# Mutations in a helical minibinder against an actinomycete pyridoxamine 5'-phosphate oxidase N-terminal domain protein

The target is a pyridoxamine 5'-phosphate oxidase N-terminal domain-containing protein from Actinomycetes.

Target sequence: MPNKVHPAPRPVERRIADLRGTLSTGKHLWLATAADGIPHLVPLAYVWDGTELFCATKEASRSVRNVADSGIARVAVGSATDVVLIDATVTISTPADAPPAVASTFAQLPLNPARVPGVVLLRLRPQRILAWRELSEMPDRLIMAAGEWVSPT

Starting minibinder: MTKEEAEKEKKEILEEFRELLDNGFDKELDNEIQSRIAAVIASESKKSDEIIYNTAVLKLKFLEKLKEEDGLTEIGEKKLEEMEIEVFIQAR

Structures and outcomes here are computed, not measured: every verdict on binding is a prediction that rests on how good the modelled interface looks.

## The fourth helix, beside His28 and the Pro110–Leu111 loop

The first variant carries Ile85→Phe. Ile85 sits on the binder's fourth helix, where its side chain rests against the target's His28. With Phe there, the modelled interface deteriorates, and the parent sequence stays as it was. Phe85 still lies against His28, so the contacts alone don't explain the loss. The extra bulk of the aromatic ring may simply fit less well than the smaller Ile.

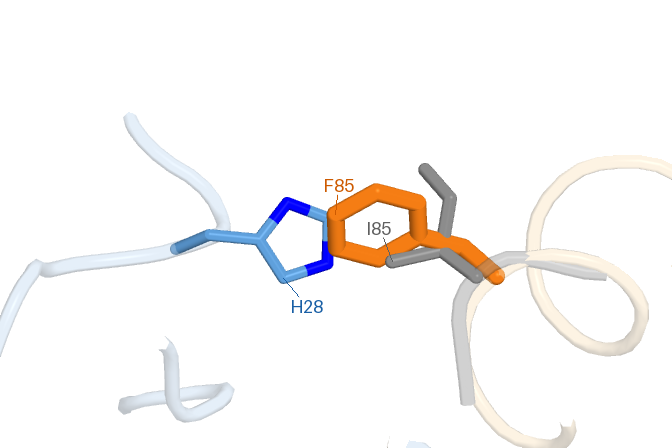
Ile85→Phe beside the target's His28, with the old side chain in gray, the new one in orange and the target in blue. Here and below, any dashes link polar atoms that lie close in one sampled model; a bond that most other predictions lack is treated as absent in the text.

Next comes Glu82→Asn, one turn earlier on the same helix. In the parent sequence, Glu82 lies against the target's Pro110. The modelled interface deteriorates again, so Glu82 is kept. Asn82 makes only marginal contact with the target's Lys27, His28 and Pro110, plausibly because it is shorter, and it also gives up the negative charge. The binder's second helix shifts its bonding too. Asn31 now hydrogen-bonds to the target's Asn112 and, through its own backbone, to Arg115, while Glu32 forms a salt bridge with Arg115. In exchange, the side-chain hydrogen bonds from Lys27 and Asn31 to the target's backbone at Leu109 and Ala107 disappear, as does the contact between the binder's Ile52 and the target's Lys58.

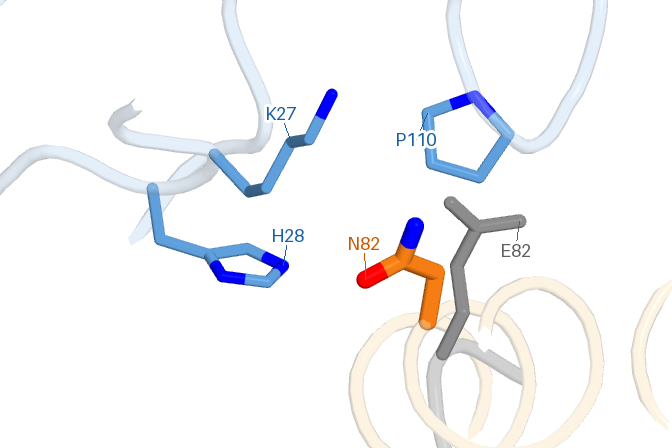
Glu82→Asn, with the target's Lys27, His28 and Pro110.

The third variant is Met83→Arg. Met83 is a greasy, flexible residue that covers the target's Pro110 and Leu111. Here the modelled interface deteriorates sharply, and Met83 remains in the parent sequence. The model can't place this variant reliably, so there are no new contacts to read. A likely reason is that a charged side chain is a poor substitute for a hydrophobic one against a proline and a leucine.

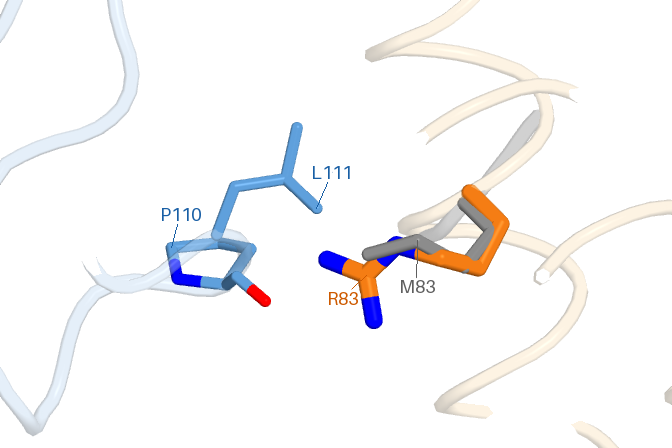
Met83→Arg laid onto the earlier design's pose, with the target's Pro110 and Leu111.

Ile85 is then mutated again, this time as Ile85→Arg, which puts a long, positively charged side chain where Ile met the target's His28. The result is a sharp deterioration of the modelled interface, and the parent sequence doesn't change. The binder now docks differently, and Arg85 has no lasting contact with the target. Swapping a hydrophobic side chain for a charged one probably removes part of what held the original arrangement.

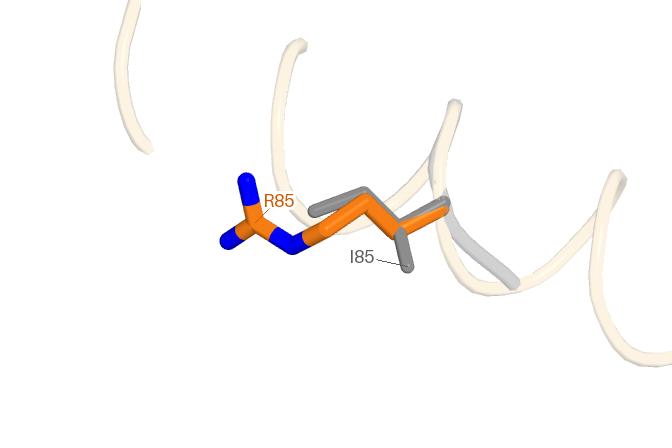
Ile85→Arg, with the old binder laid onto the new pose and no target residue close enough to be drawn.

Glu86→Asp tests the neighbouring position. Glu86 lies along the target's Leu111, and Asp keeps its negative charge on a shorter side chain. Even so, the modelled interface deteriorates sharply, and Glu86 stays. Asp86 hydrogen-bonds to the target's His28 and touches Pro110, but no longer covers Leu111. Nearby, the binder's Ile89 reaches His28 and its Arg92 reaches Val42. Since several contacts are gained, the likeliest culprit is the lost length, though the contacts don't prove it.

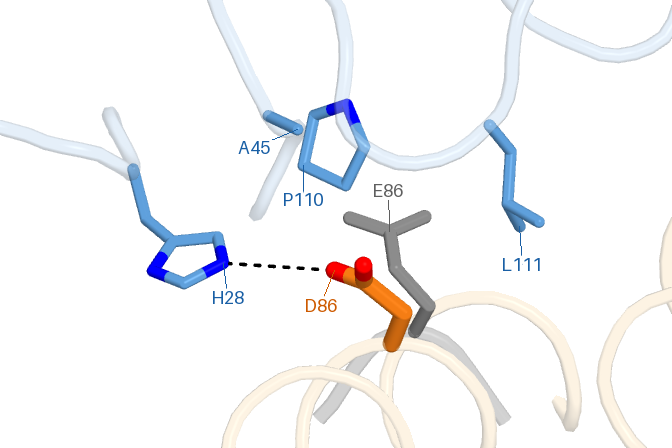
Glu86→Asp, with the target's His28, Ala45, Pro110 and Leu111.

## The second and fourth helices around Leu111

The next variant combines three mutations, Gln34→Asn/Glu82→Asp/Glu86→Ile. In the parent sequence, Gln34 on the second helix packs against the target's Leu111 and Asn112, and its side chain hydrogen-bonds to the backbone of Asn112. Glu82 touches Pro110, and Glu86 touches Leu111. With all three changed, the modelled interface deteriorates sharply, and none is carried forward. No dependable pose emerges. Two of the mutations shorten a polar side chain and the third removes a charge, but this variant can't say how much each one costs.

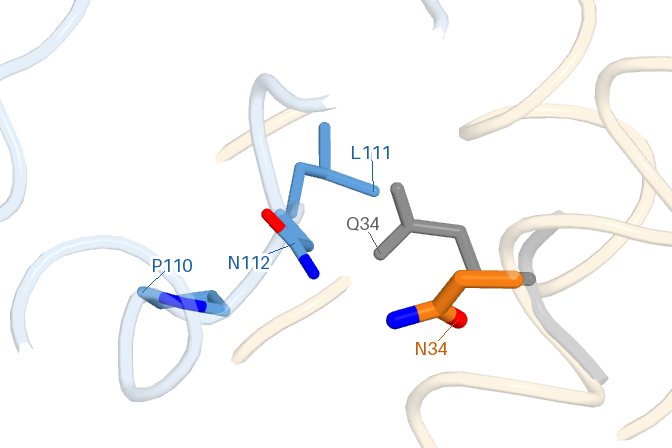
The Gln34→Asn part of the triple variant, laid onto the earlier design's pose, with the target's Pro110, Leu111 and Asn112.

Gln34→Lys changes that second-helix position alone, replacing a neutral amide that both packs and hydrogen-bonds with a longer, positively charged side chain. The modelled interface again deteriorates sharply, and Gln34 is retained. The model doesn't commit to a binding arrangement, so the fate of the old hydrogen bond is unknown. Lys may suit this spot badly because it brings a charge where a neutral polar group was working.

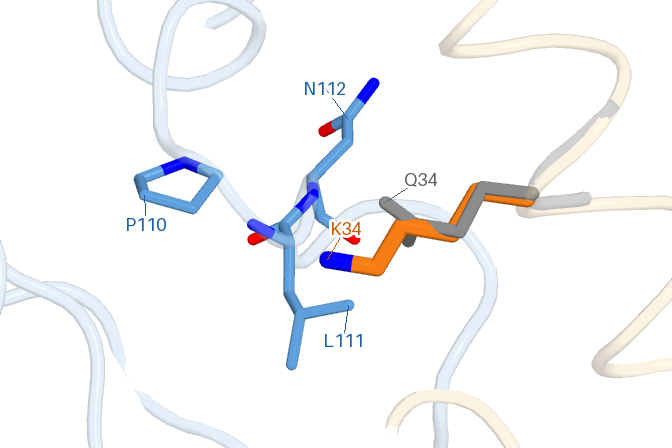
Gln34→Lys laid onto the earlier design's pose, with the target's Pro110, Leu111 and Asn112.

Ile85→Ala returns to the residue facing the target's His28 and trims it to a single methyl group. The modelled interface deteriorates sharply, leaving Ile85 in place. There is no reliable pose to inspect, but the simplest inference is that Ala is too small to fill the space Ile occupied.

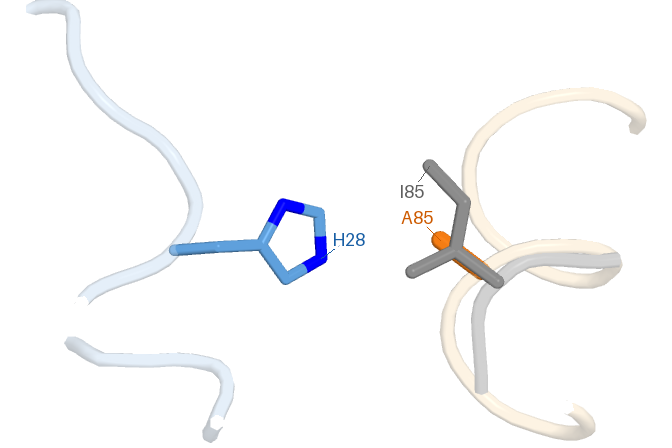
Ile85→Ala laid onto the earlier design's pose, with the target's His28.

With Glu86→Gln, the side chain beside the target's Leu111 keeps almost the same size and shape but loses its negative charge. This, too, makes the modelled interface deteriorate sharply, and the parent sequence keeps Glu86. The variant's pose is uncertain. Because so little else changes, the missing charge is the natural suspect, even though the parent's contacts show no charged partner for it.

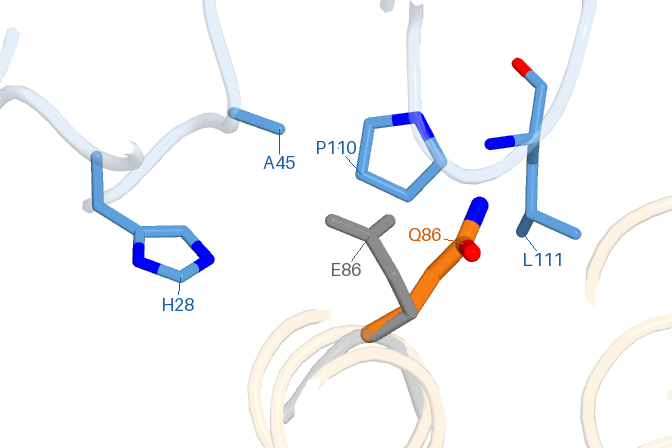
Glu86→Gln laid onto the earlier design's pose, with the target's His28, Ala45, Pro110 and Leu111.

## The third helix, against Pro117 and its neighbours

Ser48→Arg moves to the binder's third helix, where the small Ser48 sits against the target's Pro117. Arg is far larger and positively charged. The modelled interface deteriorates sharply, and Ser48 stays. The model finds no arrangement it can trust, so the contacts don't reveal whether size, charge or something else is to blame.

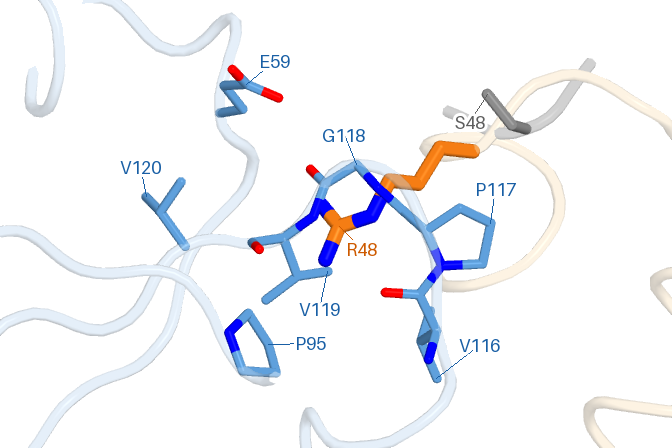
Ser48→Arg laid onto the earlier design's pose, with target residues including Glu59, Val116, Pro117 and Gly118.

Ile52→Thr changes a residue one turn further along. Ile52 is a hydrophobic hub, touching the target's Lys58, Leu111, Val116 and Val119. Its replacement makes the modelled interface deteriorate, so Ile52 is kept. Thr52 holds on to Val116 and Val119 and adds a side-chain hydrogen bond to the backbone of Pro117, but loses Lys58 and Leu111. Elsewhere, the binder's Thr55 meets Val116, and the backbone of its Arg92 hydrogen-bonds to Lys58. Thr is smaller and more polar, which probably costs more hydrophobic contact than the new bonds repay.

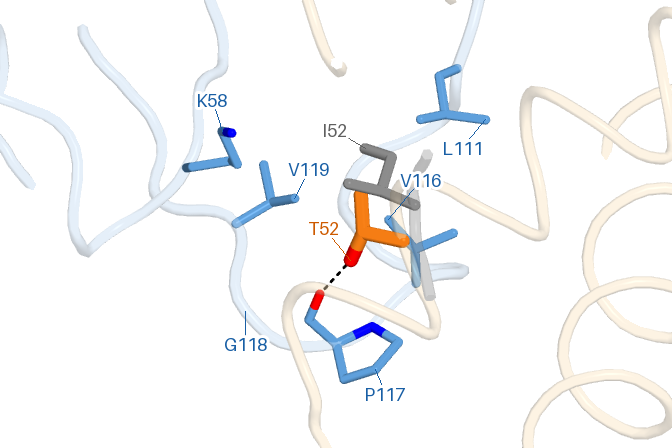
Ile52→Thr, with the target's Lys58, Leu111, Val116, Pro117, Gly118 and Val119.

## The fourth and second helices again

In Glu86→Tyr, a large aromatic side chain replaces the acid beside the target's Leu111. The modelled interface deteriorates, and the parent sequence is unchanged. Tyr86 covers both Pro110 and Leu111, so local contact actually grows. On the second helix, Asn31 picks up hydrogen bonds to the target's Asn112 and, from its backbone, to Arg115, and Gln34 touches Arg115. But Lys27 loses its contacts with Gln108 and the backbone of Leu109, and Asn31 loses its bond to the backbone of Ala107. The bulky ring may be what disturbs this neighbouring helix.

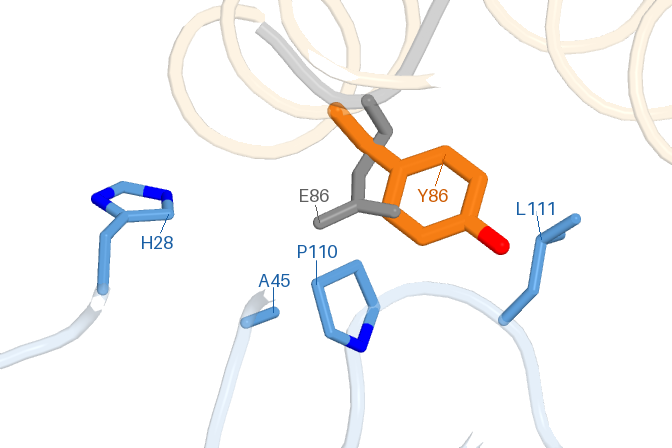
Glu86→Tyr, with the target's His28, Ala45, Pro110 and Leu111.

Ser35→Lys affects a second-helix residue that only grazes the target's Arg115 in the parent sequence. Adding the longer side chain makes the modelled interface deteriorate, and Ser35 remains. Lys35 does make firmer contact with Arg115, but both residues are positively charged, so repulsion is a likely reason for the loss.

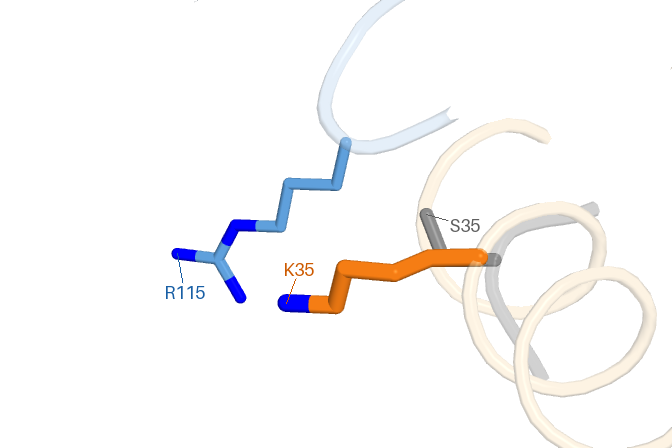
Ser35→Lys, with the target's Arg115.

Glu86→Ile isolates one of the mutations from the earlier triple variant, placing a hydrophobic side chain beside the target's Leu111. The modelled interface deteriorates sharply, and Glu86 is kept. So this mutation is harmful by itself, although the shares of the other two remain unknown. Ile86 touches Pro110 as well as Leu111, and the binder's Ile89 gains His28. Meanwhile, Ile52 loses its contact with the target's Lys58, as does the backbone hydrogen bond from Gln90. Greasy contact apparently doesn't make up for the lost charge.

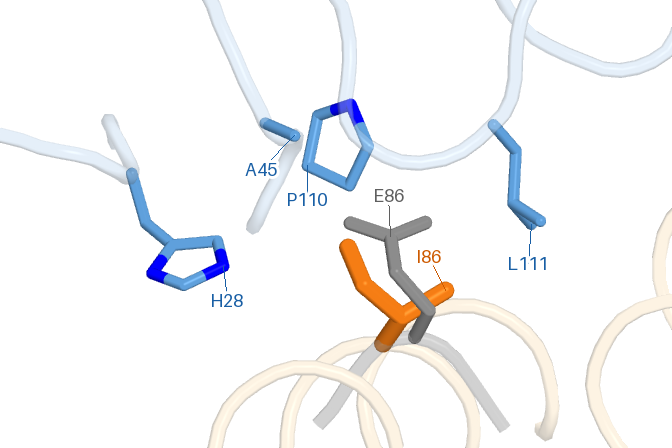
Glu86→Ile, with the target's His28, Ala45, Pro110 and Leu111.

## The binder's periphery and the third helix

The next variant carries Ala39→Lys/Lys47→Arg/Arg92→Gln. Ala39, on the second helix, and Lys47, in a loop, have no lasting contact with the target, while Arg92, near the binder's end, just brushes the target's Lys58. Together the three mutations improve the modelled interface, and all three enter the parent sequence. Lys39 and Arg47 still don't touch the target. Gln92 lies against Val42, while the binder's Ala56 lets go of Leu111. Removing a positive charge near Lys58 could help, but nothing here separates the three contributions.

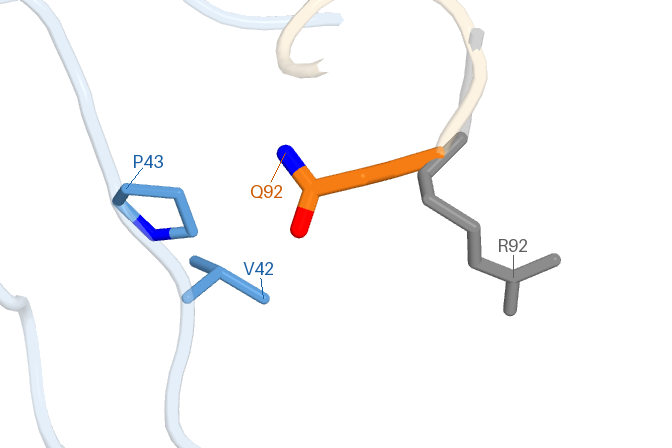
The Arg92→Gln part of the triple variant, with the target's Val42 and Pro43.

Ser48→Lys now revisits the position against the target's Pro117, in the new parent sequence. The modelled interface improves, and Lys48 is carried forward. Lys48 still lies against Pro117, and the binder's Ala56 and Gln90 both pack on Leu111. The longer side chain may cover the proline better, but Arg is also long and positively charged and fared very differently in the earlier parent. The contacts don't explain that contrast.

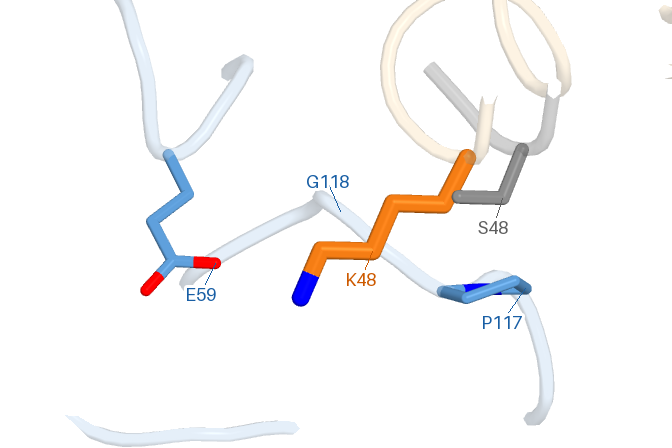
Ser48→Lys, with the target's Glu59, Pro117 and Gly118.

Gln34→Glu gives the second-helix Gln a negative charge at nearly the same size. In the parent sequence, Gln34 packs on the target's Leu111 and Asn112 and hydrogen-bonds to the backbone of Asn112. The modelled interface deteriorates, and Gln34 stays. Glu34 retains that hydrogen bond and the Leu111 contact but no longer packs on Asn112, while the backbone of Gln92 gains a hydrogen bond to Lys58. As with Lys, the introduced charge is a plausible reason.

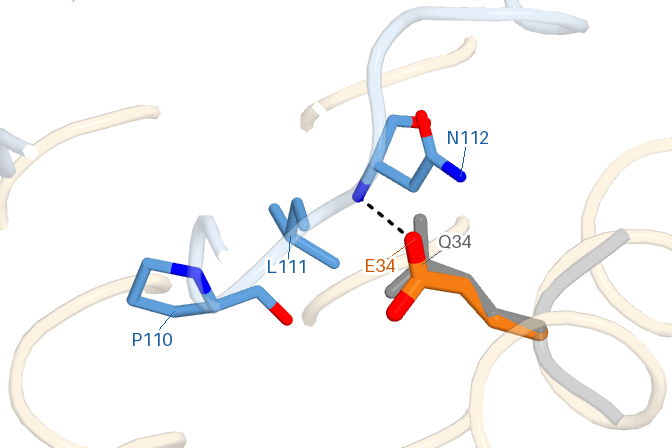
Gln34→Glu, with the target's Pro110, Leu111 and Asn112.

Ile52→Leu exchanges one hydrophobic side chain for another of equal size at the third-helix hub, which touches the target's Lys58, Leu111, Val116 and Val119. The modelled interface improves, and Leu52 joins the parent sequence. Leu52 keeps Leu111, Val116 and Val119 but releases Lys58, and the backbone hydrogen bond from the binder's Gln90 to Lys58 is lost. Leu's different shape may fit the hydrophobic patch better, though the contact list alone wouldn't predict a gain.

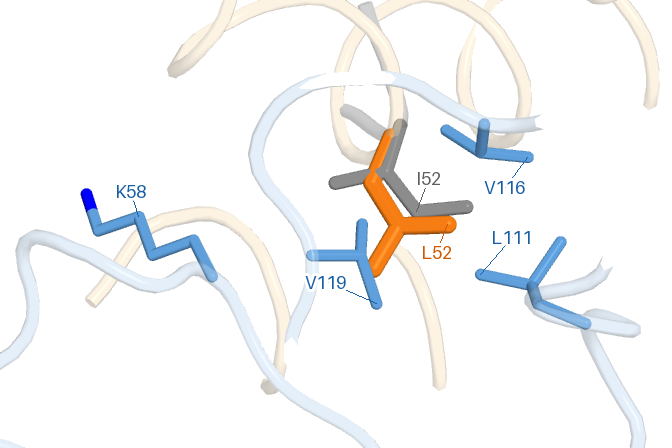
Ile52→Leu, with the target's Lys58, Leu111, Val116 and Val119.

## The best design

The best design overall is this last parent sequence, which carries Ala39→Lys, Lys47→Arg, Ser48→Lys, Ile52→Leu and Arg92→Gln. Its modelled interface is greatly improved over the starting one, and the model places it with confidence.

Best design: MTKEEAEKEKKEILEEFRELLDNGFDKELDNEIQSRIAKVIASESKRKDEILYNTAVLKLKFLEKLKEEDGLTEIGEKKLEEMEIEVFIQAQ

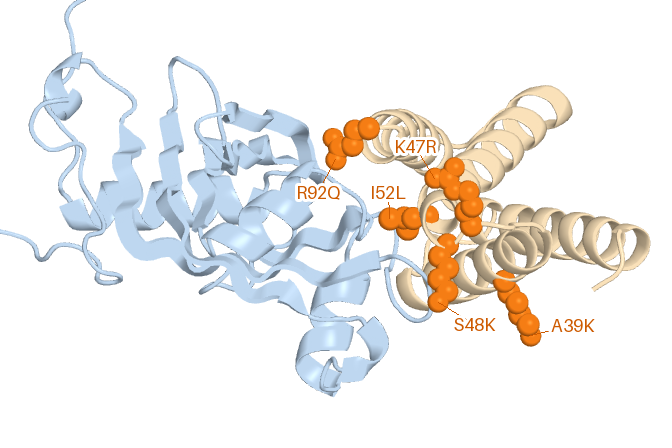
The whole final complex, with the target in pale blue, the binder in pale orange and the side chains that differ from the start as orange spheres.

## What this target wants from a binder

The predictions favor a hydrophobic core on the binder's third and fourth helices. Position 52 wants a full-sized aliphatic side chain against the target's Leu111, Val116 and Val119: Leu does better than Ile, and Thr worse. Position 83 favors Met over Arg beside Pro110 and Leu111. Position 85 favors Ile beside His28, with Ala, Arg and Phe all falling short.

Around that core, the polar positions are particular. Position 86 favors Glu, with both its length and its charge, over Asp, Gln, Ile and Tyr. Position 34 favors neutral Gln, which can hydrogen-bond to the backbone of Asn112, over either charged replacement; Asn was tried only in a combination. Glu82 is preferred to Asn, while Asp there was never tested alone. Position 35 is better left as Ser than given a positive charge near Arg115. Position 48 accepts Lys against Pro117, but Arg did badly in an earlier background, so the two shouldn't be treated as interchangeable.

The changes at 39, 47 and 92 help as a set, with no evidence for any one alone. The main things to avoid are charges in the hydrophobic patch, trimmed side chains at 52 and 85, and the assumption that more contact means a better predicted interface: several variants gained contacts and still fared worse.